# A minibinder against bacterial ribosomal protein uL22

The target is uL22, a protein of the large subunit of the bacterial ribosome.

Target sequence: MEAKAIAKYIRLSPQKARLVAANILGRPVEEAMNILKFTPKKSAKIIGKVLHSAVANAEQISGVDIDNLTVKQVIINPGPTHKRIMTRSMGRAFRIVKRTSHITVVVAEN

Starting binder, 86 residues: SEEEDEEALEEIMEEFYGDPETRKLGTSPEFFRSVFNRFASLRRERGFTPDQALNYLLQKAMKLPDKERIQMIVILVMIMTWYERN

Backbone model:
């Protein structure tokens, strides 16, 4: 069995999300959540929320043993890039580039 | 420059070791410095972009024993976060 969760339009760069994903891919869900605790930055919190949602979706499936869930797949797709104009204290404007990601976490029983 | 790299290292280490959760990893300061210095060397000596240096080091981390791999990847996340901020 598989269950998944998707978060779209997340203000997290795809490369940073892929780094965090590499640390949890293929691990038991309990271990993956502990690793994400050790990564206290925004990236770990966001991916942790997506993982938690995938587990919750799995819990709704009759007969699922949550203790046997593993992180089967983490898919990071680039989302829209947001460009902002900001004024500094000296009155100058400049453009800031903000990247987004679409994050899918798939969990499955062993 | 080397001075900018040392300033960055000190800031990143202060954030890492000042956080009770990341301290639980038990990462030695020597290991932390070695990872950062490899990143900085790839940037200065081989002309890698930050993305190229991080991708190269991620590939190296995947060959480490599990504990060191987790530690190295967390360090790389911290480096990337700093470069996005600065």
């Amino acid at each position: 069995m598989e269950a998944k969760a998707i978060a779209k339009y997340i203000r997290l760069s795809p490369q940073k999300a892929r780094l965090v994903a590499a640390n949890i891919l293929g691990r038991p869900v309990e271990e993956a959540m502990n690793i994400l605790k050790f990564t206290p930055k925004k990236s770990a919190k966001i991916i942790g929320k997506v993982l938690h949602s995938a587990v919750a979706n799995a819990e709704q499936i009759s007969g699922v043993d949550i203790d046997n869930l593993t992180v089967k797949q983490v898919i990071i797709n680039p989302g829209p890039t947001h460009k902002r104009i900001m004024t500094r204290s000296m009155g100058r404007a400049f453009r800031i580039v903000k990247r987004t990601s679409h994050i899918t976490v798939v969990v499955a029983e062993n | 420059s080397e001075e900018e790299d040392e300033e960055a290292l000190e800031e990143i280490m202060e954030e890492f070791y000042g956080d009770p959760e990341t301290r639980k990893l038990g990462t030695s300061p020597e290991f932390f410095r070695s990872v950062f210095n490899r990143f900085a060397s790839l940037r200065r000596e081989r002309g890698f972009t930050p993305d190229q240096a991080l991708n190269y080091l991620l590939q190296k981390a995947m060959k480490l024993p599990d504990k060191e791999r987790i530690q190295m990847i967390v360090i790389l996340v911290m480096i990337m976060t700093w470069y996005e901020r600065n």

All structures and binding outcomes here come from computational prediction, not from measurement.

The starting design meets the target mainly through helix 5. Along it, I70 rests against target N23, R27 and I35, I73 against target A22 and N23, V77 against target L19 and T39, and M80 against target Q15 and K16. Further on, T81 hydrogen-bonds to target K16, while E84 forms a salt bridge with that lysine and a hydrogen bond with target S13.

From helix 4, L58 touches target L19. From helix 2, K24 and L25 lie against target F38, and T22 against target P40. The binder's loop residue D66 pairs with target R27. Like charges also meet: binder D66, R69 and R85 sit near target E31, R27 and K41, respectively.

Each trial makes one substitution in the parent sequence, the best design up to that point.

Trial 1. M78I weakens the modelled interaction. This helix 5 methionine has no steady target contact, yet with isoleucine the binder cannot be placed confidently. A β-branched side chain may suit the helix less well, but the contacts offer no explanation.

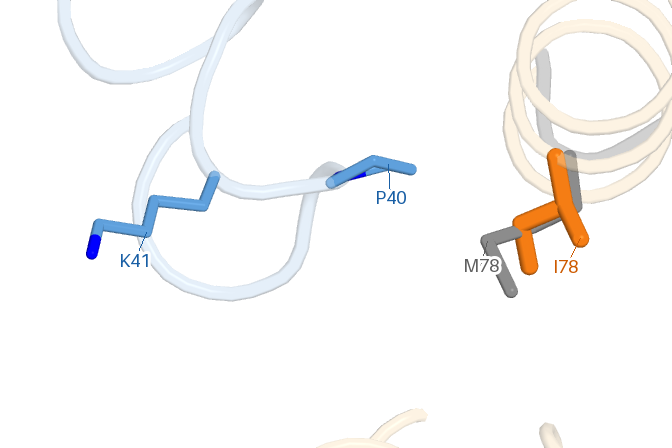
M78I, with the old side chain in gray, the new one in orange, and target P40 and K41 in blue. Dashes in these pictures mark polar contacts in a single prediction; only those that persist from model to model count as bonds in the text.

Trial 2. With E84D, the modelled interaction gets weaker. Glutamate reaches both target S13 and K16, whereas the aspartate variant has no reliable pose. Aspartate keeps the charge but is one methylene shorter, so reach probably matters.

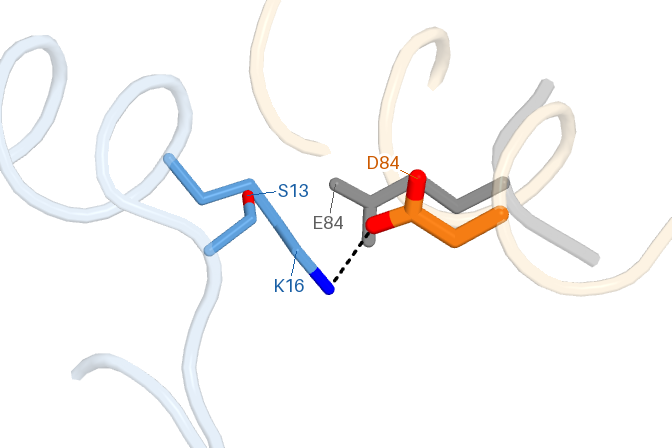
E84D beside target S13 and K16.

Trial 3. K67P makes the modelled interaction much stronger. Neither residue has a steady target contact at this position, the start of helix 5. Elsewhere, binder T22 gains a hydrogen bond to the backbone of target F38 and M80 meets target L19, while I70 loses its packing against target N23. Proline restricts the backbone and often suits a helix's first turn, so it may help position helix 5. K67P joins the parent sequence.

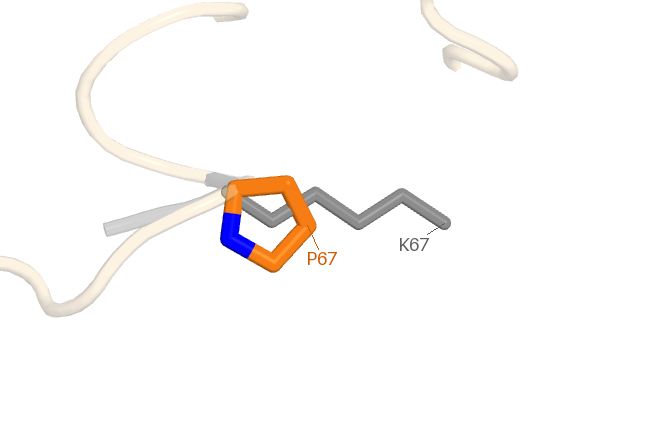
K67P, with no target residue near enough to draw.

Trial 4. E84D, now in the parent sequence carrying P67, leaves the modelled interaction much weaker. Aspartate keeps the salt bridge to target K16 but loses the hydrogen bond to target S13. The hydrogen bonds from binder T22 and T81 also disappear. Charge alone seems insufficient here.

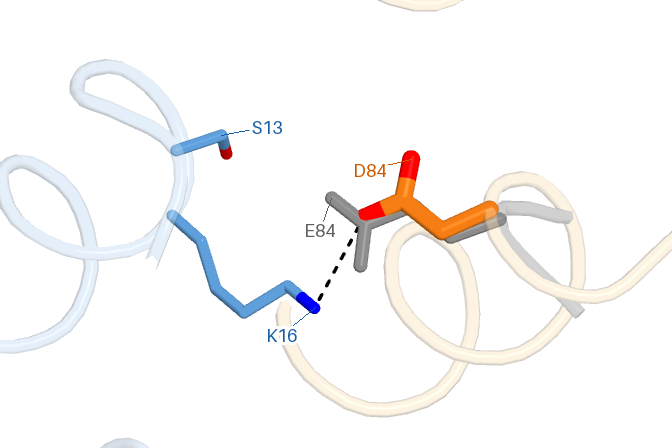
E84D with target S13 and K16.

Trial 5. After L54A, the modelled interaction is much stronger. In helix 4, leucine only grazes target Q15, and alanine grazes target Q15 and L19. On helix 5, I73 gains contact with target L19 and V77 with target K16, while M80 loses both. Removing bulk may let that helix settle differently against the target. L54A is carried forward with K67P.

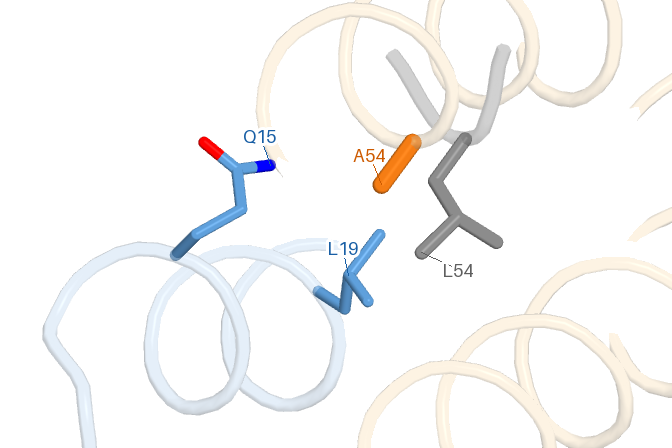
L54A near target Q15 and L19.

Trial 6. L58F greatly weakens the modelled interaction. Leucine fits against target L19 and A22 from helix 4, and phenylalanine leaves the binder's placement uncertain. Both are hydrophobic, so the likely difficulty is fitting a larger, rigid ring into the same space.

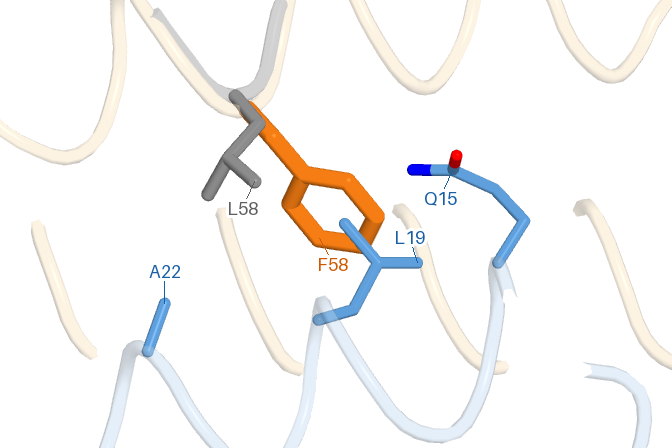
L58F overlaid on the parent's pose, with target Q15, L19 and A22.

Trial 7. R69Y gives a much weaker modelled interaction. The helix 5 arginine sits near target R27, so tyrosine removes an apparent repulsion, yet no dependable pose results. Arginine might support the binder's own structure, or the ring might fit poorly; the contacts do not settle this.

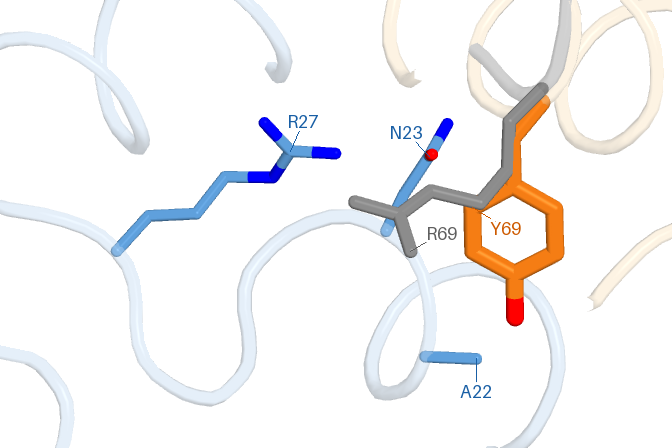
R69Y overlaid on the parent's pose, with target A22, N23 and R27.

Trial 8. V77I leaves the modelled interaction about the same. Both side chains touch target K16 and L19, and isoleucine trades target P40 for V20. The site appears to accept an extra methylene without profiting from it. The parent sequence keeps valine.

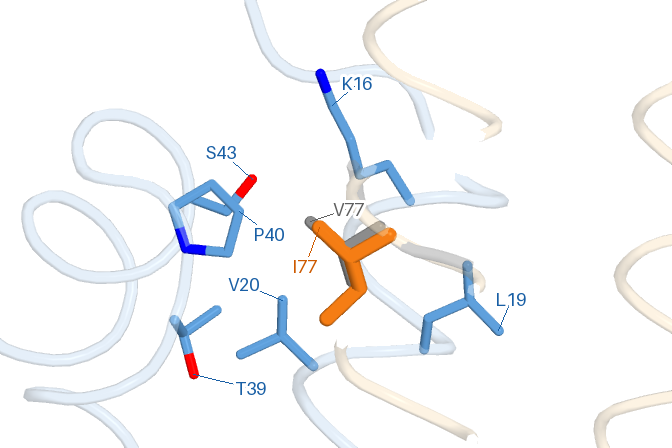
V77I among target K16, L19, V20 and P40.

Trial 9. With N55Y, the modelled interaction weakens sharply. Asparagine in helix 4 only brushes target Q15, and the tyrosine variant finds no convincing placement. A lightly contacting position may still lack room for an aromatic ring.

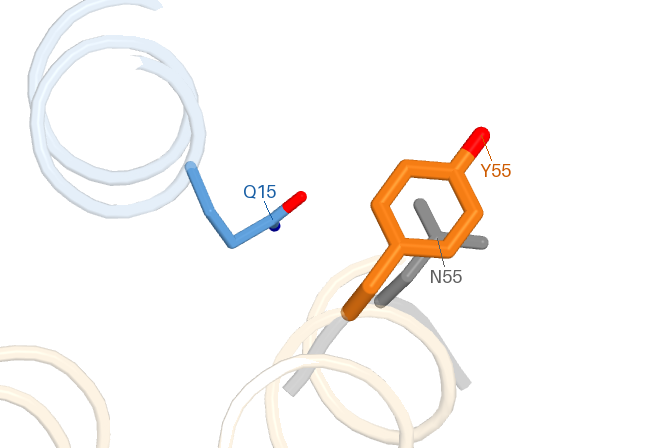
N55Y overlaid on the parent's pose, with target Q15.

Trial 10. V74I makes little difference to the modelled interaction. From helix 5, valine skims target N23, F38, T39 and P40, while isoleucine makes fuller contact with F38. That contact brings no clear benefit, and the substitution is not kept.

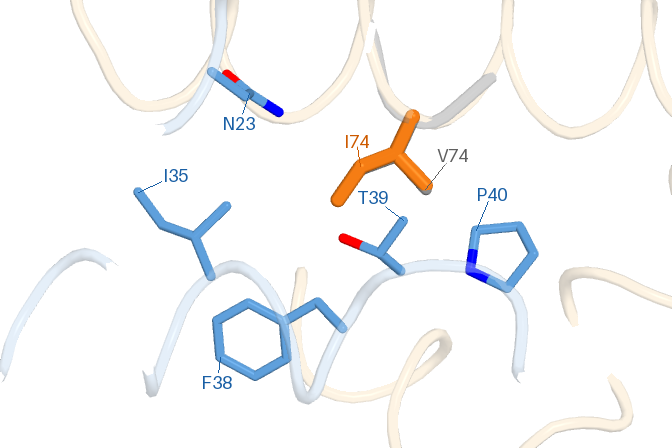
V74I facing target N23, F38, T39 and P40.

Trial 11. I70T makes the modelled interaction weaker. Isoleucine lies against target R27 and I35 and has a backbone hydrogen bond with target N23. Threonine hydrogen-bonds to that asparagine but gives up the packing, and helix 2 contacts shift toward target P40 as binder V77 and M78 lose it. A small polar group probably cannot replace the lost nonpolar surface.

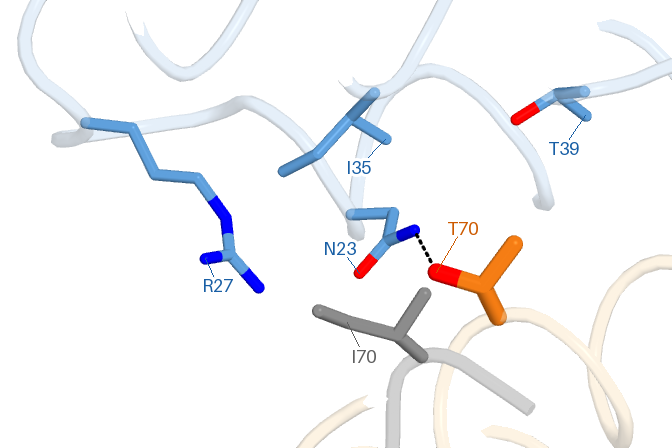
I70T with target N23, R27 and I35.

Trial 12. E84L weakens the modelled interaction greatly. Leucine can form neither the hydrogen bond to target S13 nor the salt bridge to target K16, and the pose becomes uncertain. Together with the aspartate trials, this suggests that the position needs both length and a carboxylate.

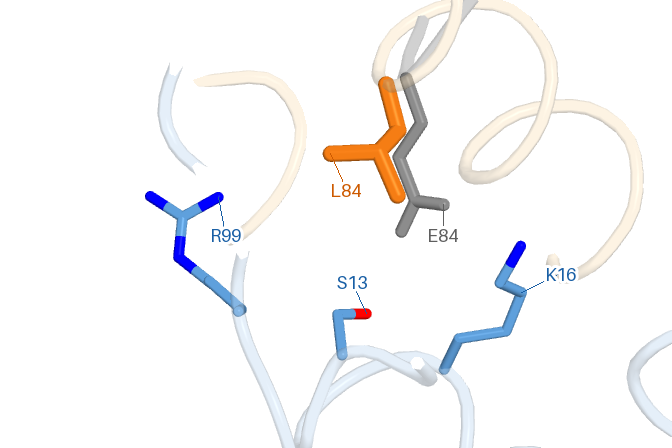
E84L overlaid on the parent's pose, with target S13, K16 and R99.

Trial 13. After D19L, the modelled interaction is essentially unchanged. Neither residue in this binder loop touches the target steadily, although nearby E21 gains contact with target F38. The position seems peripheral, and aspartate stays.

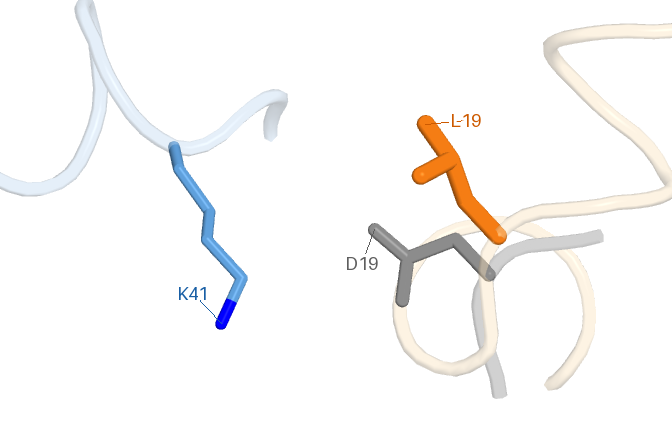
D19L with target K41.

Trial 14. E21D holds the modelled interaction about level. Either acid in helix 2 only grazes target K37 and F38. Shortening this glutamate probably costs little because, unlike binder E84, it has no hydrogen bond or salt bridge to the target to preserve. The parent sequence is unchanged.

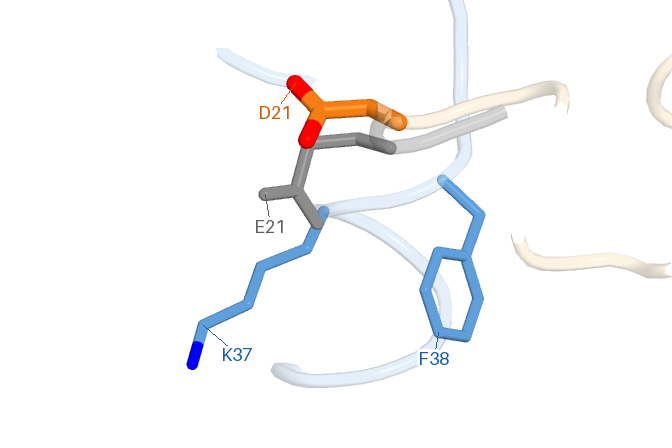
E21D beside target K37 and F38.

Trial 15. With I73H, the modelled interaction gets much weaker. Isoleucine nestles against target L19, A22 and N23, while histidine yields no trustworthy pose. A flat, polar ring is probably a poor match for this largely aliphatic patch.

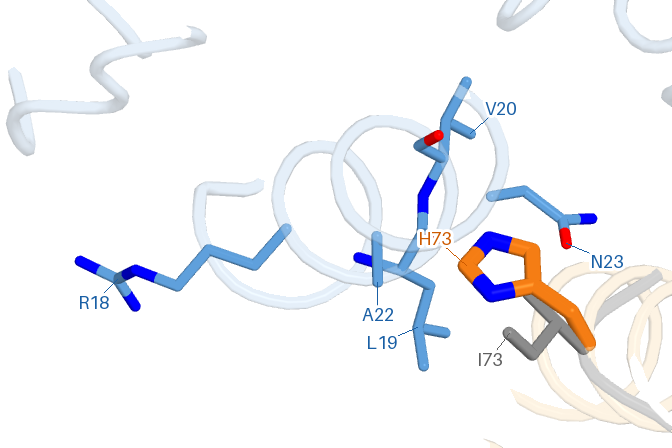
I73H overlaid on the parent's pose, with target L19, A22 and N23.

Trial 16. T22Y leaves the modelled interaction much as it was. Threonine's hydrogen bond to the backbone of target F38 gives way to tyrosine packing against target F38 and P40. One kind of contact may compensate for the other. Threonine is retained.

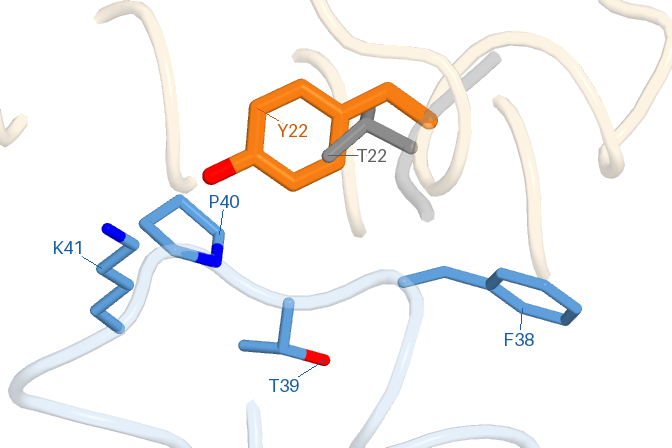
T22Y near target F38, T39, P40 and K41.

Trial 17. M62L has no appreciable effect on the modelled interaction. Both hydrophobic side chains make only glancing contact with target A22 from helix 4, so the target probably meets a similar surface. Methionine stays.

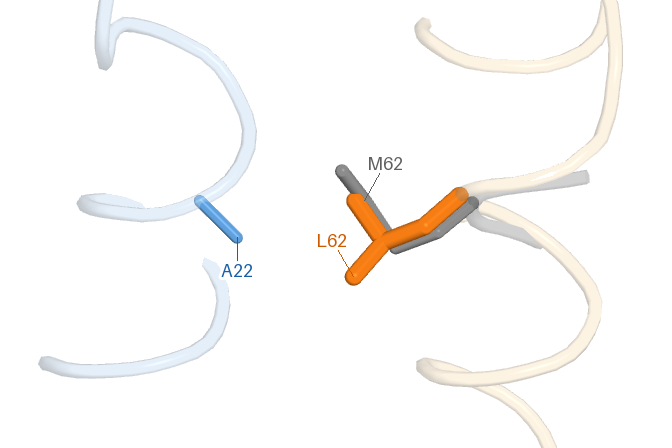
M62L beside target A22.

Trial 18. D51S results in a weaker modelled interaction. Both residues touch target Q15 from helix 4, but binder V77 loses target P40 and M80 loses target Q15. Target K41 gains a salt bridge with binder E15 and contact with T81, while also coming near the like-charged binder R85. The cost may lie in this wider rearrangement.

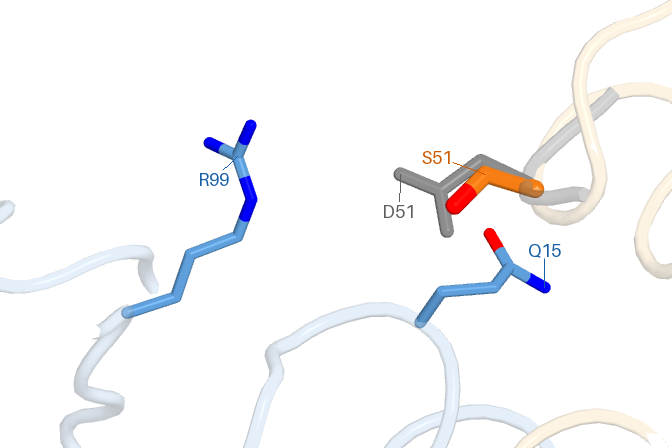
D51S with target Q15 and R99.

Trial 19. V74R makes the modelled interaction much weaker. Where valine hardly reaches the target, arginine lies against target F38 and hydrogen-bonds to target T39 and the backbone of I35. Other contacts form with target P40 and K41, but binder I70 loses its backbone hydrogen bond with target N23, and V77 loses target P40. Since isoleucine is tolerated here, the long, charged arginine may disturb the seating of helix 5 despite its added contacts.

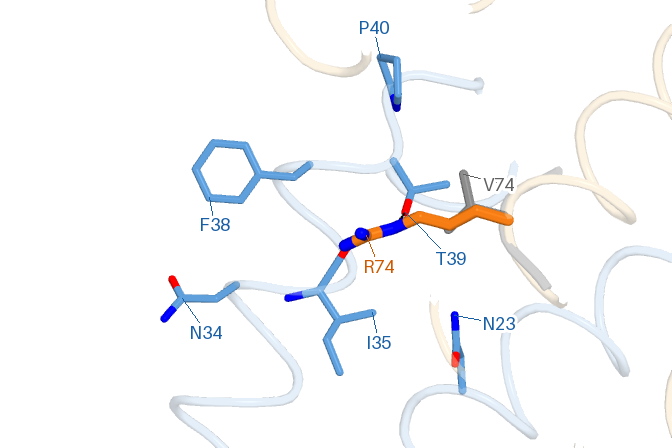
V74R among target N23, I35, F38, T39 and P40.

The best design overall is K67P/L54A. Its interface is confidently predicted, and its modelled interaction is much stronger than that of the starting design.

Final sequence: SEEEDEEALEEIMEEFYGDPETRKLGTSPEFFRSVFNRFASLRRERGFTPDQAANYLLQKAMKLPDPERIQMIVILVMIMTWYERN

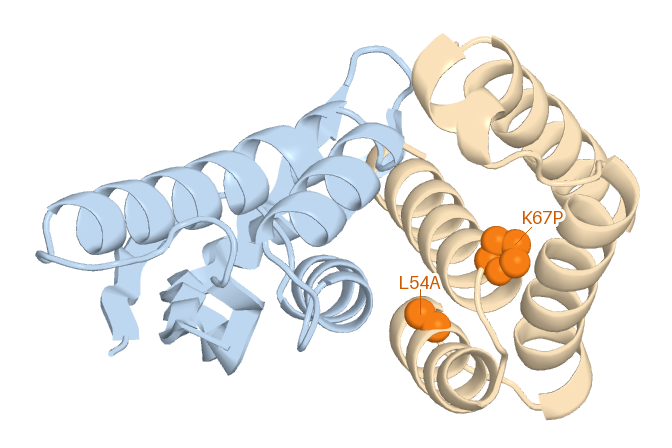
The final complex, with the target in pale blue, the binder in pale orange, and the K67P/L54A side chains as orange spheres.

The predictions favor a binder that lays aliphatic side chains across target L19, A22 and I35: leucine at binder position 58, isoleucine at 70 and 73, and valine or isoleucine at 77. They favor glutamate at 84, long enough to reach both target S13 and K16. Around these, binder T81 hydrogen-bonds to target K16, D66 pairs with target R27, and helix 2 covers target F38, with threonine or tyrosine accepted at 22. Both predicted gains come from positions with little or no direct contact, alanine at 54 and proline at 67, probably through how the helices sit.

The predictions disfavor aromatic replacements at binder positions 55, 58 and 69, polar replacements at 70 and 73, arginine at 74, and a shorter or nonpolar residue at 84. They also prefer aspartate to serine at 51 and methionine to isoleucine at 78.